Mutating a minibinder against a VOC family protein from Arthrobacter

Target sequence: MTSLSAAHIRIARPTRDMDAAIRFWVEGFGMTLEGRKPGETGTLEEIAFIGWPGGNWHLELVLDRQIVPAPSEEDLLVLYLEGPVEEDLLESIQNAGGRRVSARNPYWDEHGVTIIDPDGYVVVLSTRSWS

Starting binder sequence: MNFDDPKVKAALEEARAALKAADGNADVTVSFTDKDGDTIDVEGYKRYSEEAKKTKLYFSAKANGRPVPYAVLEDV

Folding the sequences together gives this model.
Amino acid sequence: MTSLSAAHIRIARPTRDMDAAIRFWVEGFGMTLEGRKPGETGTLEEIAFIGWPGGNWHLELVLDRQIVPAPSEEDLLVLYLEGPVEEDLLESIQNAGGRRVSARNPYWDEHGVTIIDPDGYVVVLSTRSWS
Amino acid sequence: MNFDDPKVKAALEEARAALKAADGNADVTVSFTDKDGDTIDVEGYKRYSEEAKKTKLYFSAKANGRPVPYAVLEDV
């Protein structure tokens, strides 16, 4: 039985630099590059799929000649880790082009770490559980 | 799928050769059945990139119609 509460999630985002974005997610977060293909229509140049083997979400990154990433300060991807943010993880993320920042809303700093990706999107690594 | 399988490498080389021989943009799929009975498709795409002003080769793969983690990018 298919349930919306259990649906697999795709997050699609534009990027200015496909190589930099792939490095951030693959080398920084340890995700898997699942495909990289040319765009088939219009100004779309490339798409890449980055995910977790057996996981419940993945990214579709698009490089499009006419689309520039324009995240707002509140366009957050929050990952609830139910555990500490390991220092090795933080180091790999920053070495792969992530930038650790103070959160705009200090709520996110109380139990987590806020990262800016190469395109300006915000990722929060929360030590908490949502449920 | 085992990407060290010589059949995968042979399929990649066959796809690459076909794309290099093509005039302009082209697609190719090279398929085989592995020892486990899975249908493996190596998919190749030759595209001129307006952004890069050059031609690129992209390779991806499927097993039994489902994408698998395989991505190769080359300039022509």
């Amino acid at each position: 039985m298919t349930s919306l509460s259990a649906a697999h999630i795709r997050i699609a985002r534009p990027t200015r630099d496909m190589d930099a974005a792939i490095r951030f997610w693959v080398e920084g977060f340890g995700m898997t590059l699942e495909g990289r293909k040319p765009g088939e229509t219009g100004t779309l140049e490339e798409i890449a799929f980055i995910g977790w083997p057996g996981g419940n979400w993945h990214l579709e990154l698009v490089l499009d000649r006419q689309i520039v990433p324009a995240p707002s300060e509140e366009d957050l991807l929050v990952l609830y880790l139910e555990g500490p943010v390991e220092e090795d993880l933080l180091e790999s993320i920053q070495n792969a082009g992530g930038r650790r920042v103070s959160a705009r809303n200090p709520y996110w700093d109380e139990h987590g770490v806020t990262i800016i990706d190469p395109d300006g999107y915000v990722v929060v690594l929360s030590t908490r559980s949502w449920s | 799928m085992n990407f060290d399988d010589p059949k995968v490498k042979a399929a990649l080389e066959e796809a690459r050769a076909a794309l290099k021989a093509a005039d302009g943009n082209a697609d190719v799929t090279v398929s085989f059945t592995d020892k486990d009975g899975d249908t493996i498709d190596v998919e190749g795409y030759k595209r001129y990139s307006e952004e890069a002003k050059k031609t690129k080769l992209y390779f991806s793969a499927k097993a039994n119609g489902r994408p698998v983690p395989y991505a190769v990018l080359e300039d022509v």

All structures and binding outcomes here are computed predictions, not laboratory measurements.

1. What do the binder mutations Ser49Gly/Pro69Ala do? Ser49, in strand 2, grazes target Glu45, while Pro69, in strand 4, rests against target Thr32 and Glu34. Result: The variant is predicted to bind more weakly, and its position on the target is uncertain. Both mutations add backbone flexibility, which may loosen the strands. The starting design remains the parent sequence.

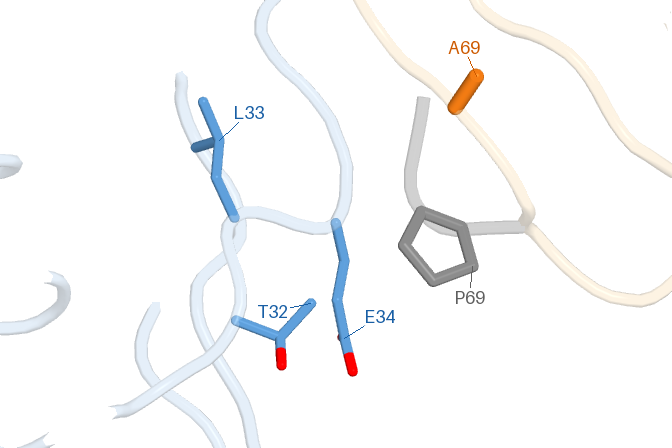
Pro69Ala overlaid on the parent structure near target Thr32, Leu33 and Glu34, with the old side chain gray, the new one orange and target residues blue. These views use one predicted model apiece and draw its polar contacts as dashes; the discussion ignores those that don't recur across predictions.

2. How does Arg47Lys/Tyr58His fare? Arg47, in strand 2, lies against target Pro38 and forms a salt bridge with Glu40. Tyr58, in strand 3, covers target Lys37, Pro38 and Glu46, hydrogen bonding to the last. Result: Predicted affinity falls sharply, with no reliable binding arrangement. Lysine keeps the charge and histidine keeps a ring, but both are smaller and either may fail to reach the old partners.

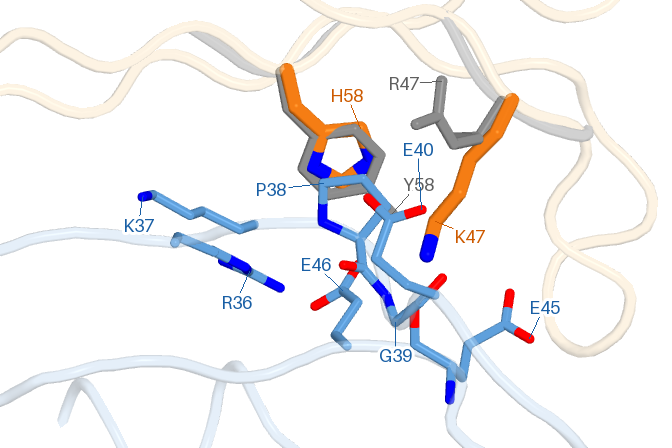
Arg47Lys/Tyr58His overlaid on the parent structure, around target Lys37, Pro38, Glu40 and Glu46.

3. What about Arg47Pro alone, at the residue that meets target Pro38 and Glu40? Result: The binder is predicted to bind far more weakly and cannot be placed with confidence. Proline has neither a charge for the salt bridge nor a backbone NH for strand pairing, so it probably harms both the contact and the sheet.

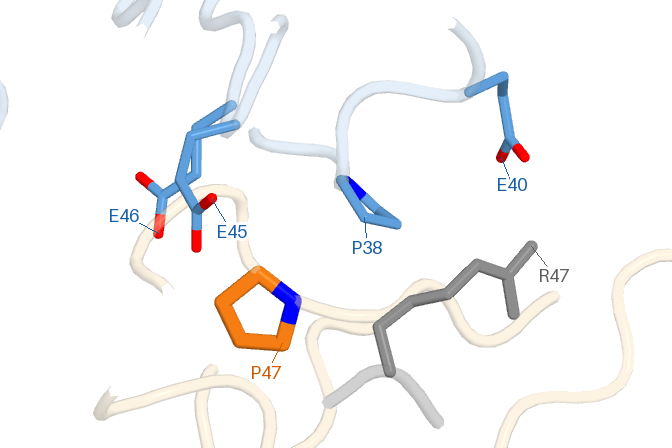
Arg47Pro overlaid on the parent structure, beside target Pro38 and Glu40.

4. What follows from Tyr58Glu, which replaces the ring lying over target Lys37, Pro38 and Glu46? Result: Predicted affinity drops steeply, and no dependable complex emerges. Glutamate lacks the broad aromatic surface, and its charge would likely repel target Glu46, to which the tyrosine hydrogen bonds.

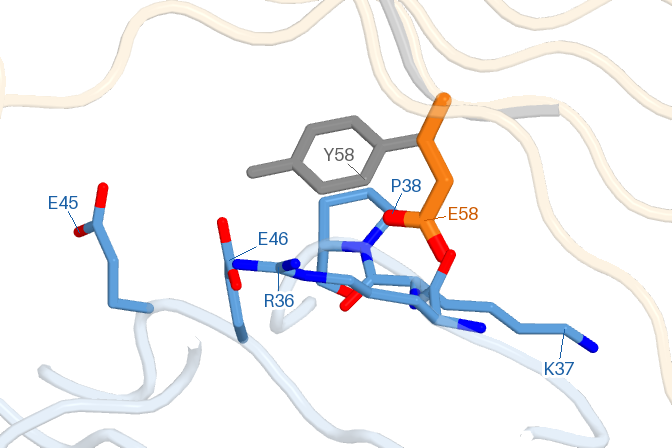
Tyr58Glu overlaid on the parent structure, near target Lys37, Pro38 and Glu46.

5. How does Ser60Asn affect binding? Ser60, in strand 3, only brushes target Lys37. Result: The variant is predicted to bind more tightly and becomes the parent sequence. Asn60 hydrogen bonds to the backbone of target Arg36 and settles against Lys37. Its longer polar side chain seems better able to span the gap to this target strand.

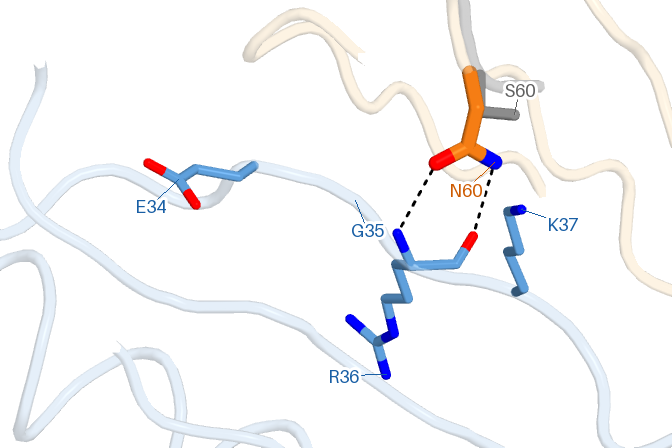
Ser60Asn beside target Gly35, Arg36 and Lys37.

6. What happens with Tyr58Ile/Ala71Val? Tyr58 now contacts target Arg36 as well as Lys37, Pro38 and Glu46, and Ala71, in strand 4, sits against target Leu33 and Gly35. Result: A large fall in predicted affinity leaves the binding geometry unresolved. Both new residues favor strands, but isoleucine cannot hydrogen bond to Glu46 and valine may crowd the target backbone. Their effects cannot be separated.

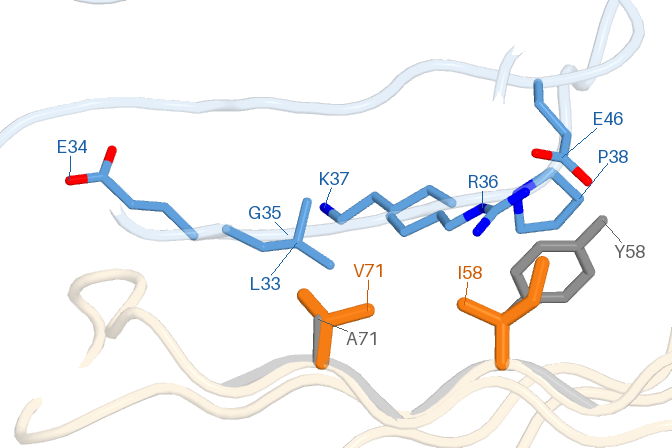
Tyr58Ile/Ala71Val overlaid on the parent structure, along target Leu33 to Pro38 and Glu46.

7. What is the effect of Tyr45His/Arg47Glu? Both strand 2 residues lean on target Pro38, and Arg47 also pairs with Glu40. Result: Binding is predicted to be much weaker, with no trustworthy placement. Reversing the charge plausibly turns attraction to Glu40 into repulsion, and histidine offers Pro38 a smaller ring.

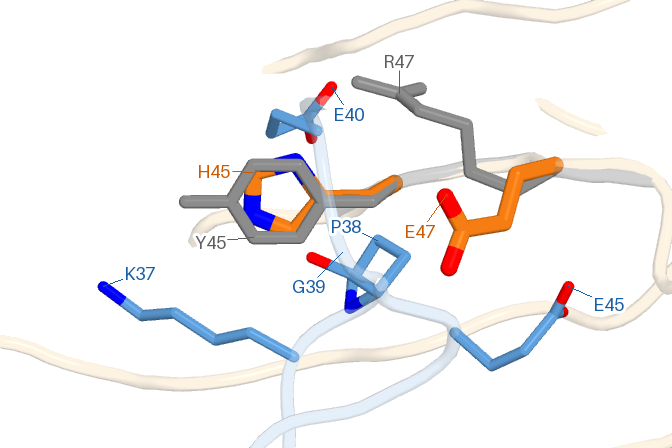
Tyr45His/Arg47Glu overlaid on the parent structure, facing target Pro38 and Glu40.

8. How does Asn60Leu/Pro69His compare? Asn60 meets the target's Arg36 backbone and Lys37, and Pro69 touches target Thr32 and Glu34. Result: Predicted affinity falls a long way, and the modelled complex is unreliable. Leucine is about the size of asparagine but its side chain cannot hydrogen bond, a possible cause, although His69 may also contribute.

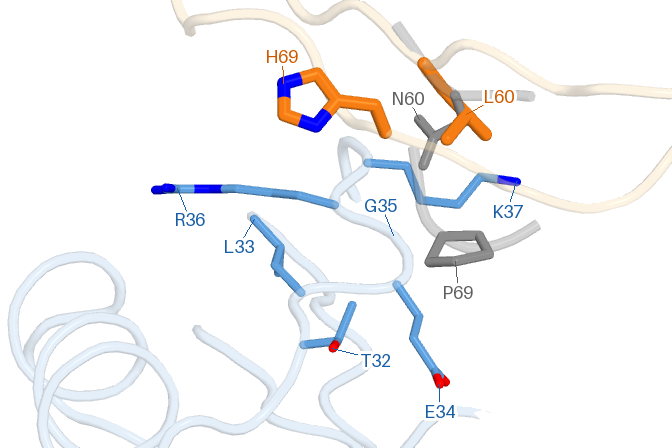
Asn60Leu/Pro69His along the target stretch from Thr32 to Lys37.

9. What comes of Glu51Tyr/Tyr70Ala? Glu51, in a loop, lies against target Glu45, and Tyr70, in strand 4, skims target Leu33 and Glu34. Result: Predicted affinity rises, and both mutations enter the parent sequence. Tyr51 reaches target Glu45, Leu63 and Arg65, while Ala70 nestles against target Leu33 and Gly35 and makes a backbone hydrogen bond with Leu33. Binder Pro67 takes over from Pro69 at target Glu34, and binder Ala71 leaves Leu33 and Gly35. The gain may come from swapping a like charge near Glu45 for a broad ring, from letting strand 4 approach more closely, or from both.

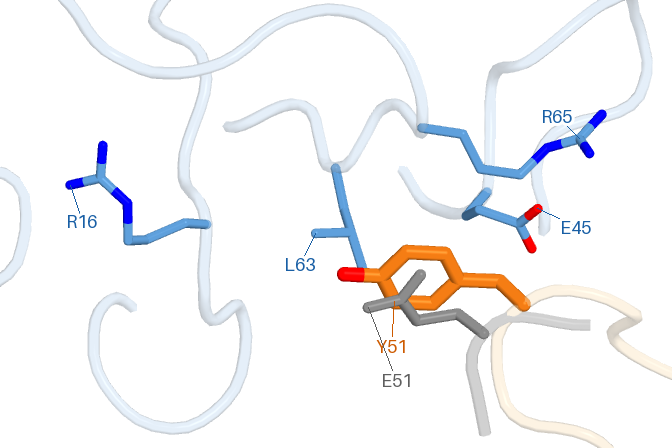
Glu51Tyr among target Arg16, Glu45, Leu63 and Arg65.

10. What does Arg47Gln/Ala70Glu do? Arg47 supplies the salt bridge to target Glu40, and Ala70 the backbone bond to target Leu33. Result: This variant is predicted to bind more weakly. Gln47 stays on Pro38 without the salt bridge, and Glu70 keeps only a glancing contact with Leu33. Binder Tyr45 picks up target Lys37 as Asn60 loses it. Giving up either the charge pair or the close strand fit could explain the decline.

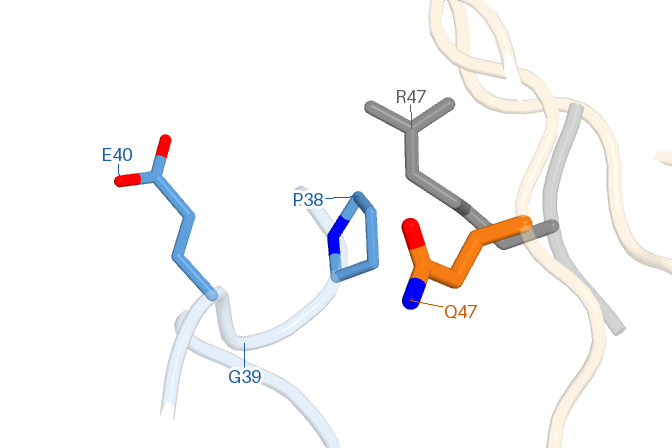
Arg47Gln near target Pro38, Gly39 and Glu40.

11. What happens with Tyr45His/Arg47Phe, at the residues that flank target Pro38 and, through Arg47, engage Glu40? Result: Predicted affinity falls heavily. Both new rings still touch Pro38, but the salt bridge is gone and the binder moves on the target, losing Asn60's contact with target Lys37 and Ala70's backbone bond to target Leu33. Covering Pro38 is apparently not enough to hold the interface in place.

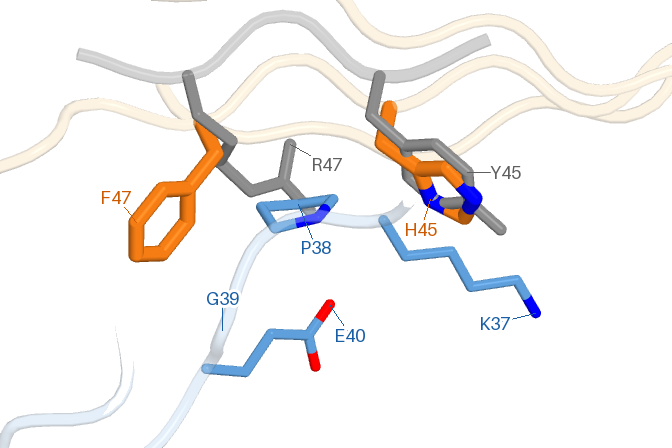
Tyr45His/Arg47Phe around target Lys37, Pro38 and Glu40.

12. How does Arg47Leu/Ala70Trp fare? Arg47 engages target Pro38 and Glu40, and Ala70 fits against target Leu33 and Gly35. Result: The design is predicted to bind far more weakly and finds no convincing position. Leucine cannot pair with Glu40, and tryptophan is probably too bulky where the two backbones meet.

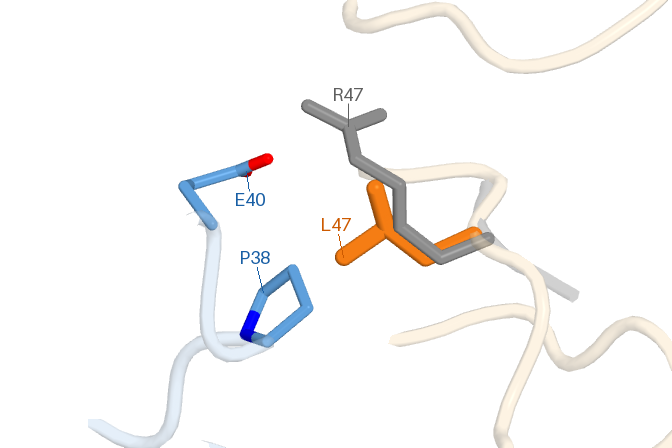
Arg47Leu overlaid on the parent structure, next to target Pro38 and Glu40.

13. What about Tyr51Trp, at the loop residue touching target Glu45, Leu63 and Arg65? Result: This single mutation sharply lowers predicted affinity and leaves the binder's placement in doubt. The larger double ring may not fit where tyrosine does, though there are no dependable new contacts to confirm this.

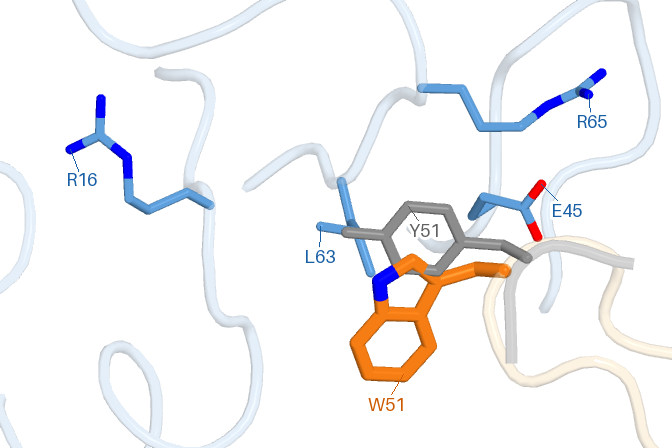
Tyr51Trp overlaid on the parent structure, among target Arg16, Glu45, Leu63 and Arg65.

14. What follows from Glu43Ala/Asn60Ser? Glu43, in strand 2, lightly touches target Lys37, and Asn60 contacts both Lys37 and the Arg36 backbone. Result: Much weaker binding is predicted. Ser60 keeps a hydrogen bond to Arg36 but no longer lies against Lys37, and Ala43 makes no lasting contact. Together with round 5, this suggests that asparagine's value goes beyond its hydrogen bond. Removing an acid near Lys37 may add to the loss.

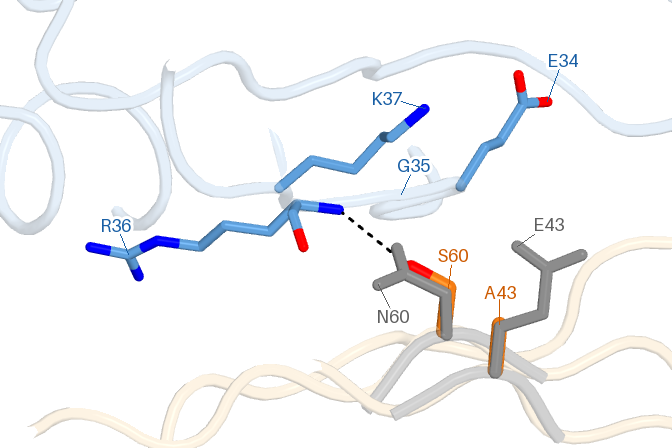
Glu43Ala/Asn60Ser near target Gly35, Arg36 and Lys37.

15. How does Lys62Glu/Pro69Met affect binding? Lys62, in strand 3, has no persistent target contact, and Pro69 now just grazes target Leu33. Result: The variant is predicted to bind more tightly and takes over as the parent sequence. Glu62 brushes target Lys37, and Met69 touches Leu33 only lightly. Binder Ala71 regains contact with Leu33 and takes over the backbone bond from Ala70, while binder Phe3 meets target Thr32. A complementary charge near Lys37 may help, as may a strand freed of proline, but neither is tested alone.

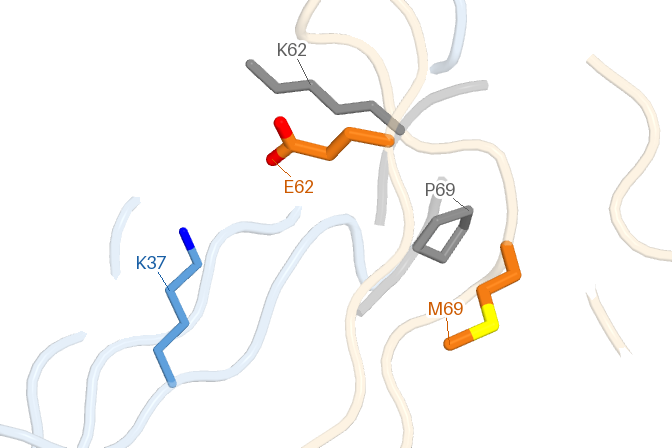
Lys62Glu/Pro69Met with target Lys37, the earlier binder overlaid on the new structure.

16. What does Ala52Ser/Leu73Glu do? Ala52, in a loop, makes no regular target contact, and Leu73, in strand 4, rests on target Arg36. Result: Predicted affinity rises, and the pair is kept. Ser52 skims target Glu45, and Glu73 has no stable partner, so the mutated side chains explain little. Elsewhere, binder Glu62 forms a salt bridge with target Lys37 and Met69 a backbone hydrogen bond with target Glu34, which may account for the gain. This comes despite binder Phe3 and Ala71 losing their contacts and binder Lys56 approaching the like-charged target Arg36.

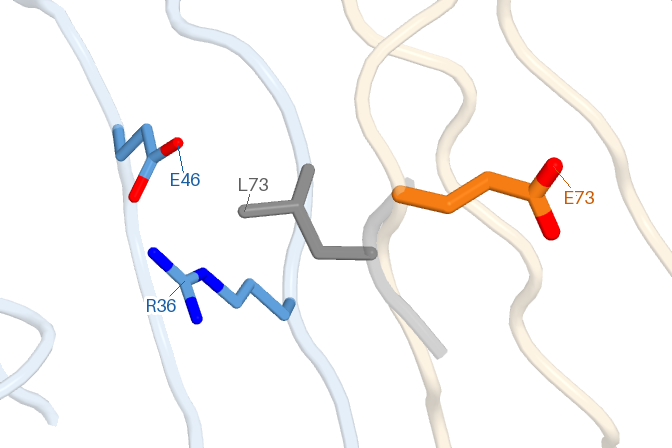
Leu73Glu near target Arg36 and Glu46.

The best design overall comes from round 16 and carries Glu51Tyr/Ala52Ser/Ser60Asn/Lys62Glu/Pro69Met/Tyr70Ala/Leu73Glu. It has a confidently modelled interface and is predicted to bind far more tightly than the starting binder.

Final binder sequence: MNFDDPKVKAALEEARAALKAADGNADVTVSFTDKDGDTIDVEGYKRYSEYSKKTKLYFNAEANGRPVMAAVEEDV

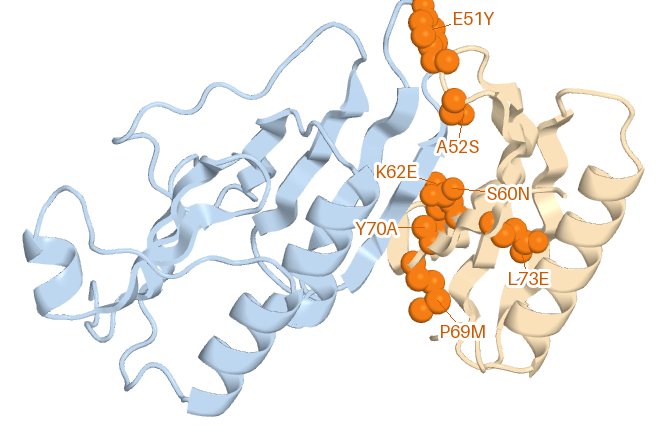
The final complex, with the target pale blue, the binder pale orange and side chains that differ from the start as orange spheres.

What does this target want from a binder? The predictions favor an interface centered on the target strand from Leu33 to Pro38. Binder Tyr58 spreads over target Arg36, Lys37 and Pro38 and hydrogen bonds to Glu46, while binder Tyr45 and Arg47 also cover Pro38. Every variant that replaces Arg47 or Tyr58 is predicted to bind more weakly. Around this core, charges pair up: binder Arg47 with target Glu40, binder Lys56 with target Glu46, and binder Glu62 with target Lys37.

The predictions also favor asparagine at binder position 60, against target Arg36 and Lys37, and tyrosine at 51, against target Arg65. Along strand 4, Met69 and a small Ala70 make backbone bonds to target Glu34 and Leu33 in the final model, although the support for positions 62, 69 and 70 comes only from paired mutations. The changes to avoid, by these predictions, are proline or loss of positive charge at 47, an acid or other smaller residue at 58, tryptophan at 51, and probably bulk at 70.